The target is a bacterial protein containing a dinitrogenase iron-molybdenum cofactor biosynthesis domain, and the sequence used here may cover only part of it.

Target sequence: MRIAVPLLDEEIAPRFCSAKRVRLVDVEGGREVARSDLAWPRASIADRLMTLSQLGVTVLLCGGLNRRYRPLAERLGLRVEWRLVGPADAQVASFVAGRPLVRLEVRACPGQAHAHAHHHPGPPPGRERP

The starting design is a 65-residue minibinder: QSEYEIFPRIFQQVVRENAGKEISASELTDLTKKELAKYDPKLAFAFKKEAKSWVKDWSDEDDDQ

Predicted structure:
């Protein structure tokens, strides 16, 4: 299994499209067996995804990635885990171990916030007398 | 490093500090602008012009209202 992690310093890069380095981590038997950091020259998102697939990457652990590229990534055989935050090596270790990944969920529209705003309790007790 | 090379670093700091939460796209924008303004108010203004692109990469923009 080959995992790609776009980098900013030693953390997951905030944007896939503008990351300047990518870490490739080879995992066998649930253990890291190799790694390499590659300079990532300016390229389109599609070209970056195709290059990762050509390098044998099957898992992409990243920060922000415009959702319109999800179908292309899936067609290329990439499992994408996005909105990830924090140290790259920690998230790789968590992924390999099957532990939860650390993310930030971001709502684009009030529909999602509307659903959360509906979390007040129903009228079960007499606390609604006013 | 240049003023605009600070954007990824500050954005990364904001998302790290809010990890595990669910926030709105406008809140992510506002938090990032607030952090940038600590260095220079011109950075916060410059980020406002790019904010939609940055935040769209993180948002579930296909959710309809």
């Amino acid at each position: 299994m080959r995992i790609a992690v776009p980098l900013l310093d030693e953390e997951i890069a905030p944007r896939f499209c503008s990351a300047k380095r990518v870490r490739l981590v080879d995992v066998e038997g649930g253990r890291e067996v190799a790694r390499s950091d590659l300079a990532w020259p300016r390229a389109s998102i599609a070209d970056r995804l195709m290059t990762l697939s050509q390098l044998g990457v099957t898992v992409l652990l990243c920060g922000g990635l415009n959702r319109r590229y999800r179908p292309l990534a899936e067609r290329l055989g990439l499992r994408v885990e996005w909105r990830l935050v924090g140290p790259a090596d920690a998230q790789v270790a968590s992924f390999v171990a099957g532990r939860p990944l650390v993310r930030l969920e971001v709502r684009a529209c009030p529909g999602q916030a509307h659903a959360h705003a509906h979390h007040h309790p129903g009228p079960p007790p007499g606390r609604e007398r006013p | 490093q240049s003023e605009y090379e600070i954007f990824p670093r500050i954005f990364q700091q904001v998302v790290r500090e809010n990890a595990g939460k669910e926030i709105s796209a406008s809140e992510l924008t506002d938090l990032t602008k607030k952090e940038l303004a600590k260095y220079d108010p011109k950075l916060a203004f410059a980020f406002k012009k790019e904010a939609k692109s940055w935040v769209k990469d993180w948002s579930d923009e296909d959710d309809d209202q």

The site on the target takes in a strand running from E105 to R107, a nonpolar patch around P14, V85 and L104, and loops bearing charged residues such as D9, E11 and R15. The binder faces it with three helices and a short strand. All structures and binding effects described here are computed, and however reasonable they look, none has been measured. Each mutant is compared with the template, the best design up to that point, which is initially the starting design.

The first replacement is V15I, in the binder's first helix, where valine rests against the target's V85 and L104. Compared with the template, it produces equivalent predicted binding. Isoleucine reaches the same residues, so the patch seems to accept an extra carbon without rewarding it. The template keeps V15.

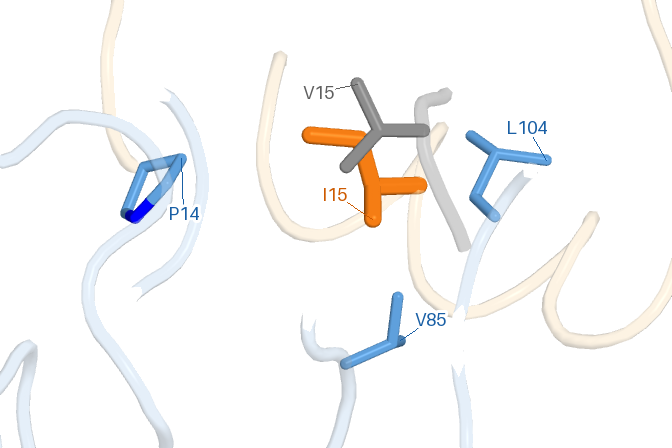
V15I beside the target's P14, V85 and L104, with the old side chain gray, the new one orange and target residues blue. The close-ups each come from a single predicted structure, whose polar contacts are dashed; only those that persist from model to model count as bonds in the text.

D57M changes the third helix. The aspartate forms a salt bridge with the target's R15, lies against G64 and L65, and makes a backbone hydrogen bond with L65. The binder is now predicted to bind less readily, and D57 stays. Methionine keeps the backbone bond and touches the target's R15, C17, G64 and L65, while the binder's D60 picks up a salt bridge to the target's R83. The lost charge pair with R15 is one suspect, but this mutant cannot separate that from the cost of fitting a long, flexible side chain.

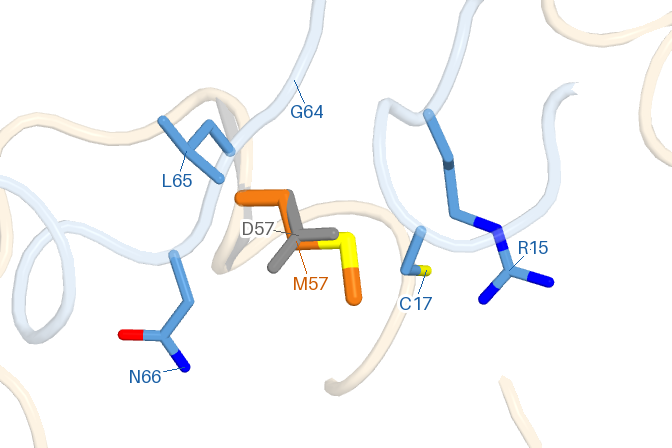
D57M with the target's R15, C17, G64, L65 and N66, the old binder overlaid on the new pose.

D57V replaces the same aspartate, the partner of the target's R15, with a short branched side chain. My read of the prediction is that there is probably no real difference, so the template is unchanged. Valine contacts the target's R15, G64, L65, N66 and P130 and retains the backbone bond. The new D60 salt bridge appears again, and the binder's S53 loses a hydrogen bond to R15. Since valine also gives up the charge, methionine's poorer showing more likely reflects its length or shape.

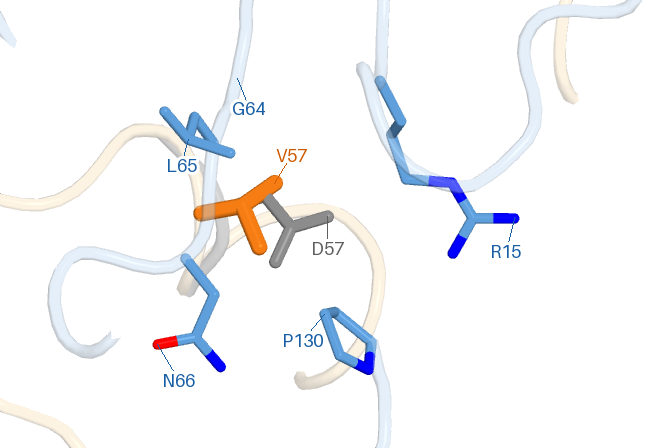
D57V with the target's R15, G64, L65, N66 and P130, the old binder overlaid on the new pose.

P8A removes a proline from the first helix that only grazes the target's L8 and P14. The mutant is predicted to enhance affinity and becomes the template. Alanine makes hardly any contact either, but the binder's Y4, a turn away, now hydrogen bonds to the target's R15 and S18 and leans on S18. Proline lacks the amide hydrogen that a helix uses for its own bonding, so alanine may let this stretch settle into a more regular shape.

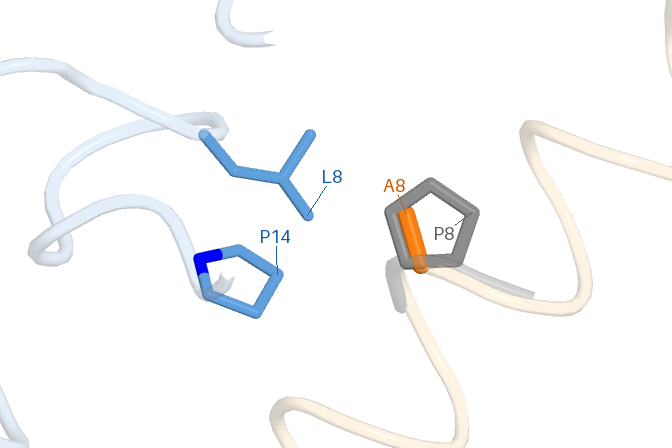
P8A near the target's L8 and P14, the old binder overlaid on the new pose.

A19W sits in the loop after the first helix, where alanine touches the target's V85. Against the template, it produces much looser modelled binding and is dropped. Tryptophan lies on the target's V102 instead of V85, and the binder's A25 loses touch with the target's A108. The ring is probably too large for the space alanine occupies, and accommodating it may disturb the strand that follows.

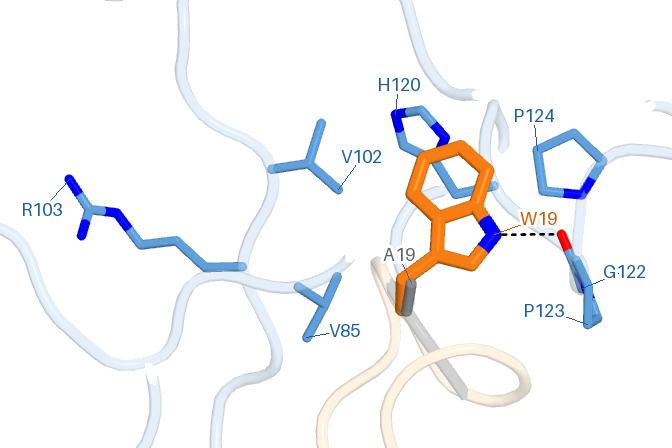
A19W with the target's V85, V102, R103 and nearby tail residues, the old binder overlaid on the new pose.

Q12R alters a first-helix glutamine that contacts the target's L8, E11 and P14 and hydrogen bonds to the backbone of L8 and I12. The binder is expected to bind as before, and Q12 is retained. Arginine forms salt bridges with the target's D9 and E11, but the bond to I12 goes, as does the contact between the binder's A19 and the target's V85. These changes may cancel, particularly as exposed charge pairs compete with water.

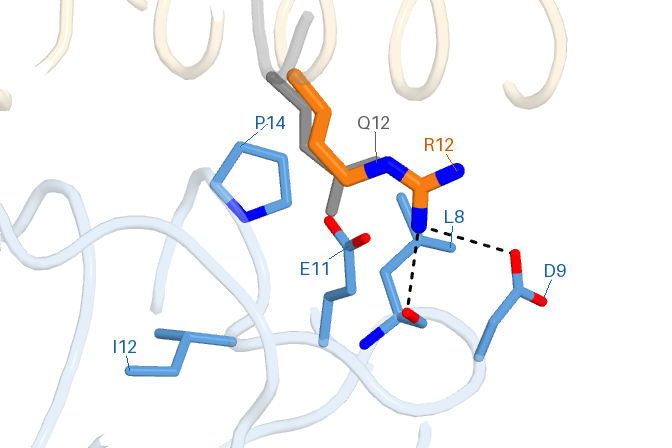
Q12R among the target's L8, D9, E11, I12 and P14.

E22A trims a glutamate on the binder's strand that lies against the target's E105 and R107. From the prediction, I read this as probably neutral, and it is not carried forward. The side-chain contacts disappear and the binder's A25 slips off the target's A108, while the backbone at position 22 hydrogen bonds to R107. This part of the strand appears to depend little on the glutamate side chain.

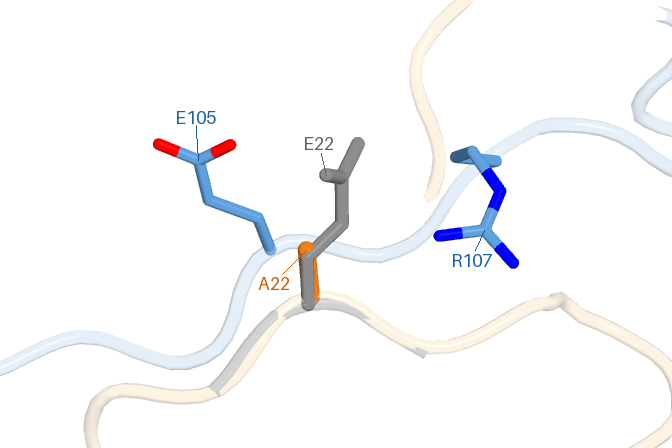
E22A beside the target's E105 and R107, the old binder overlaid on the new pose.

A25T is in the second helix, just past the strand. Alanine here touches the target's A108 and shares a backbone hydrogen bond with R107. The model marks this mutant as affinity-enhancing, and the template now carries P8A+A25T. Threonine keeps both interactions and also reaches the target's V106. Elsewhere, the binder's L28 meets the target's L104, W54 meets P14, and E50 forms a salt bridge with R15. The binder's Y4 gives up its bond to R15 and its packing on S18, and Q12 loses its bond to I12. A slightly larger side chain plausibly fills space at the end of the strand pairing, though the gain may be spread across these shifts.

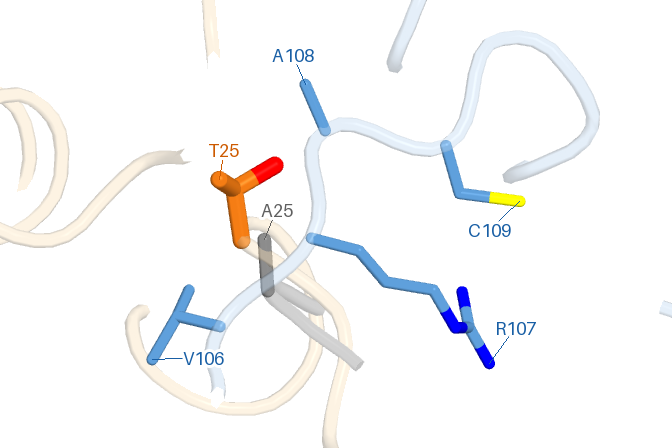
A25T with the target's V106, R107, A108 and C109.

K21R exchanges basic residues in the loop leading into the binder's strand, where lysine contributes only a backbone hydrogen bond with the target's E105. Computed binding is equivalent to that of the template, which keeps K21. Arginine makes the same bond and nothing more, as one would expect where the main chain does the work.

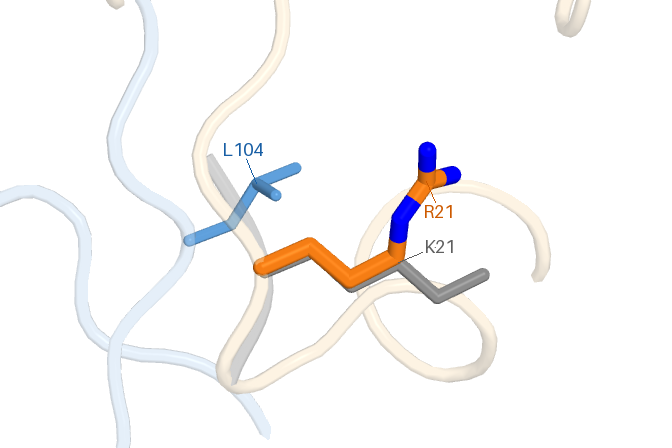
K21R near the target's L104.

S26M changes a second-helix serine that has no consistent contact with the target. The binder is predicted to bind just as readily, so S26 remains. Methionine reaches the target's G111 and H114, beyond the end of its strand. That stretch may be too mobile or exposed for added contact to count for much.

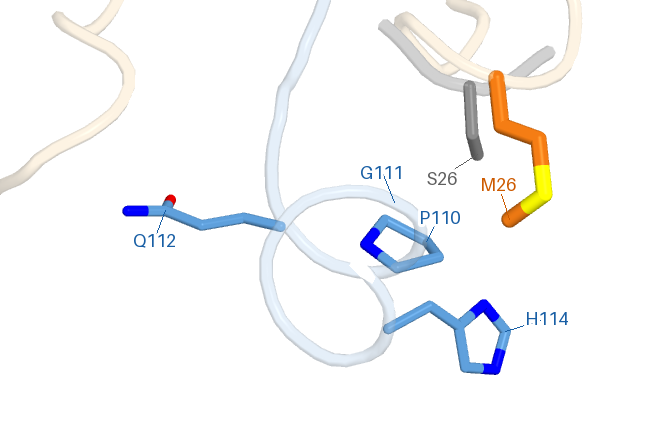
S26M beside the target's P110, G111, Q112 and H114.

V15E puts an acid in place of the first-helix valine that rests on the target's V85 and L104. The prediction points to a probable loss in affinity, and the valine stays. Glutamate still touches both and adds P14. The binder's Q12 regains its bond to the target's I12, but N18 comes away from L104. Given that isoleucine is tolerated, the likely cost is pressing a charge against a nonpolar surface that offers it no partner.

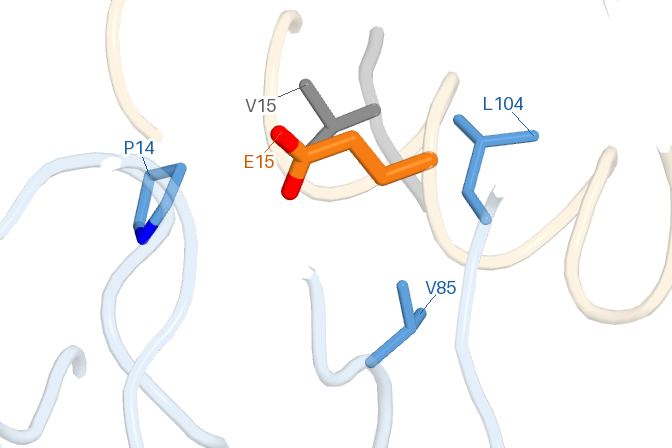
V15E against the target's P14, V85 and L104.

W58D replaces a third-helix tryptophan that contacts the target's P14, G63, G64, R83, V85, L104 and V106 and hydrogen bonds to the backbone of P14. The mutant is predicted to lower affinity sharply and is set aside. Aspartate only brushes R83 and V106, and the whole binder shifts. Its Q12 gains a hydrogen bond to the target's E11, but its R9, N18 and E50 lose their holds on the target's L8, L104 and R15, respectively. The tryptophan appears to anchor the pose, filling a largely nonpolar hollow and supplying a hydrogen bond donor in a way a small acid cannot.

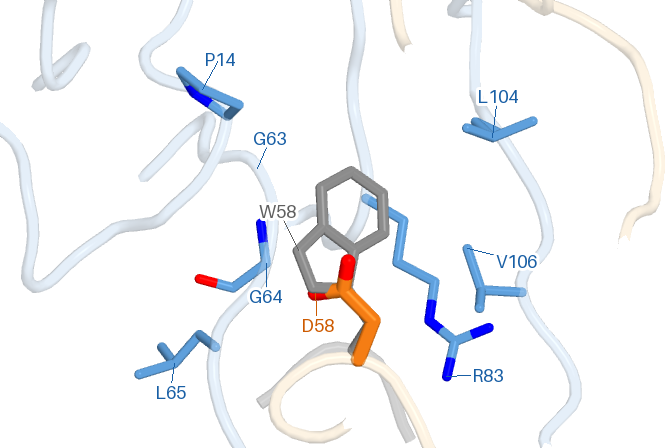
W58D with the target's P14, G63, G64, L65, R83, L104 and V106.

A19Y returns to the loop alanine that touches the target's V85. Relative to the template, it gives looser predicted binding, and A19 is kept. Tyrosine holds on to V85 and adds V102, and the binder's Y4 and Q12 recover earlier contacts. However, its N18 and L28 leave the target's L104, and T25 leaves V106. As with tryptophan, a bulky ring here seems to gain local contact at the expense of the fit along the target's strand.

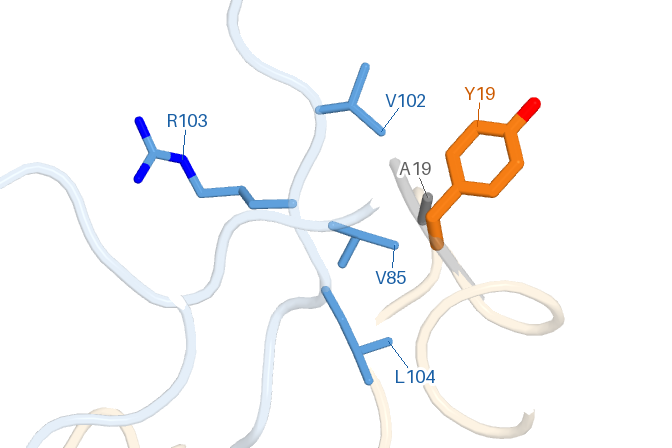
A19Y beside the target's V85, V102, R103 and L104.

I23Y is on the binder's strand, where isoleucine sits against the target's L104 and makes backbone hydrogen bonds with E105 and R107. The binder is now expected to bind far less readily, so I23 stays. Tyrosine preserves all these interactions, and the binder's Y4 and Q12 again recover contacts, but N18, T25 and E50 part from the target's L104, V106 and R15, respectively. The local contacts do not explain so large a drop. The ring may crowd the space between the binder's core and the target.

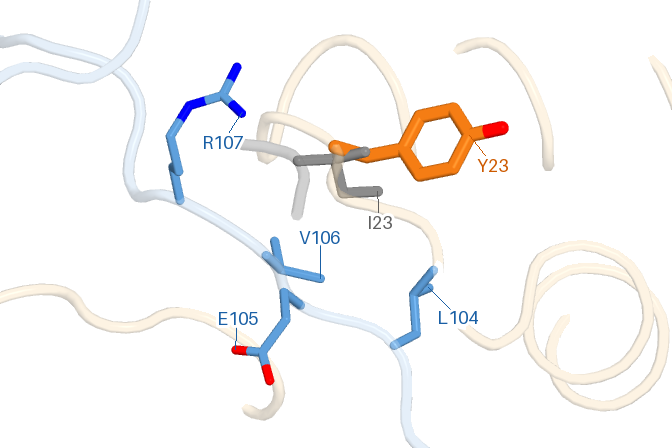
I23Y along the target's L104, E105, V106 and R107.

T25S removes a methyl group from the second-helix threonine that contacts the target's V106 and A108 and bonds to the backbone of R107. I take the prediction to mean no real difference, and T25 is retained. Serine loses the packing but keeps the R107 bond and adds a hydrogen bond to the backbone of the target's C109. The binder's W58 backbone and D60 also engage the target's R83. Polar contacts apparently make up for the lost packing, so threonine's methyl does not look essential.

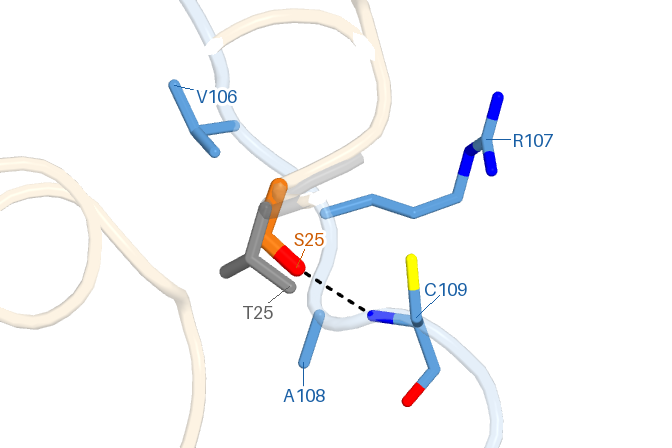
T25S with the target's V106, R107, A108 and C109.

Q12R is now tested on the P8A+A25T template, where glutamine contacts the target's L8, E11 and P14 and bonds to the backbone of L8. This time the mutant is predicted to lower affinity, and Q12 stays. Arginine again pairs with the target's D9 and E11, but no longer touches P14. The binder's R16 gains contact with the target's G86, while its E5, A19 and L28 lose the target's K20, V85 and L104, respectively. In both backgrounds the new salt bridges come with lost contacts, and here the losses seem to outweigh them.

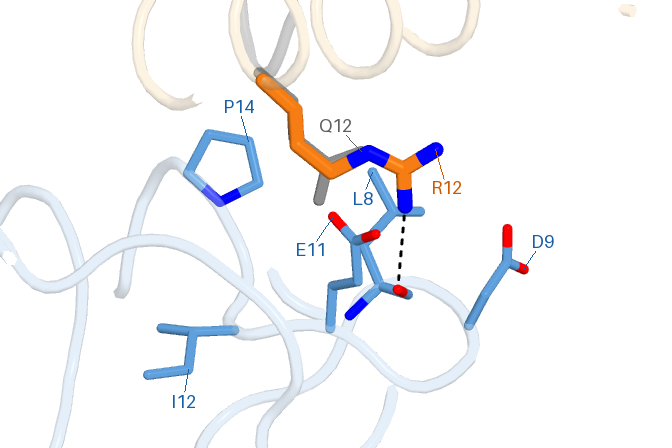
Q12R on the P8A+A25T template, with the target's L8, D9, E11, I12 and P14.

The best design overall is P8A+A25T, with a confidently modelled interface and predicted binding far better than that of the starting design.

Final sequence: QSEYEIFARIFQQVVRENAGKEISTSELTDLTKKELAKYDPKLAFAFKKEAKSWVKDWSDEDDDQ

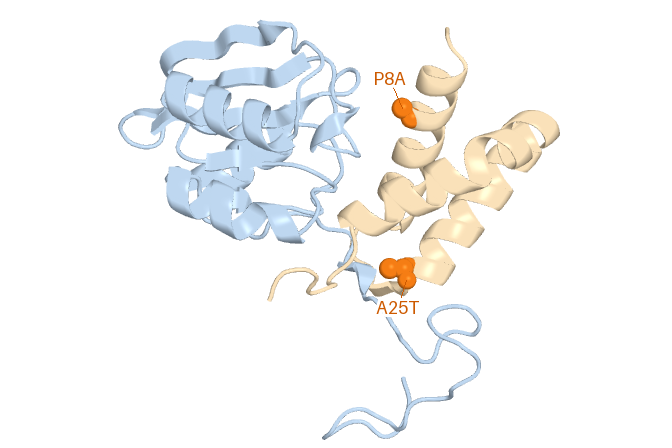
The final complex, with the target pale blue, the binder pale orange and the side chains changed by P8A+A25T as orange spheres.

For this target, the predictions favor a binder anchored by tryptophan at position 58, among the target's P14, V85, L104 and V106, with backbone hydrogen bonds from binder residues 20, 21, 23 and 25 to the target's R103, E105 and R107. Around that core, they favor valine or isoleucine at binder position 15, isoleucine at 23, a small residue such as alanine at 19, and threonine or serine at 25. Alanine is preferred to proline at 8, probably for the sake of the helix. Position 57 accepts aspartate or valine, glutamine is the safer choice at 12, and positions 21, 22 and 26 tolerate the replacements tried without predicted benefit.

The predictions argue against acids at binder positions 15 and 58, large aromatic rings at 19 and 23, and methionine at 57. They also give little reason to pursue extra salt bridges with the target's D9 and E11, or contacts beyond the end of its strand, especially at any cost to the fit against V85, L104 and V106.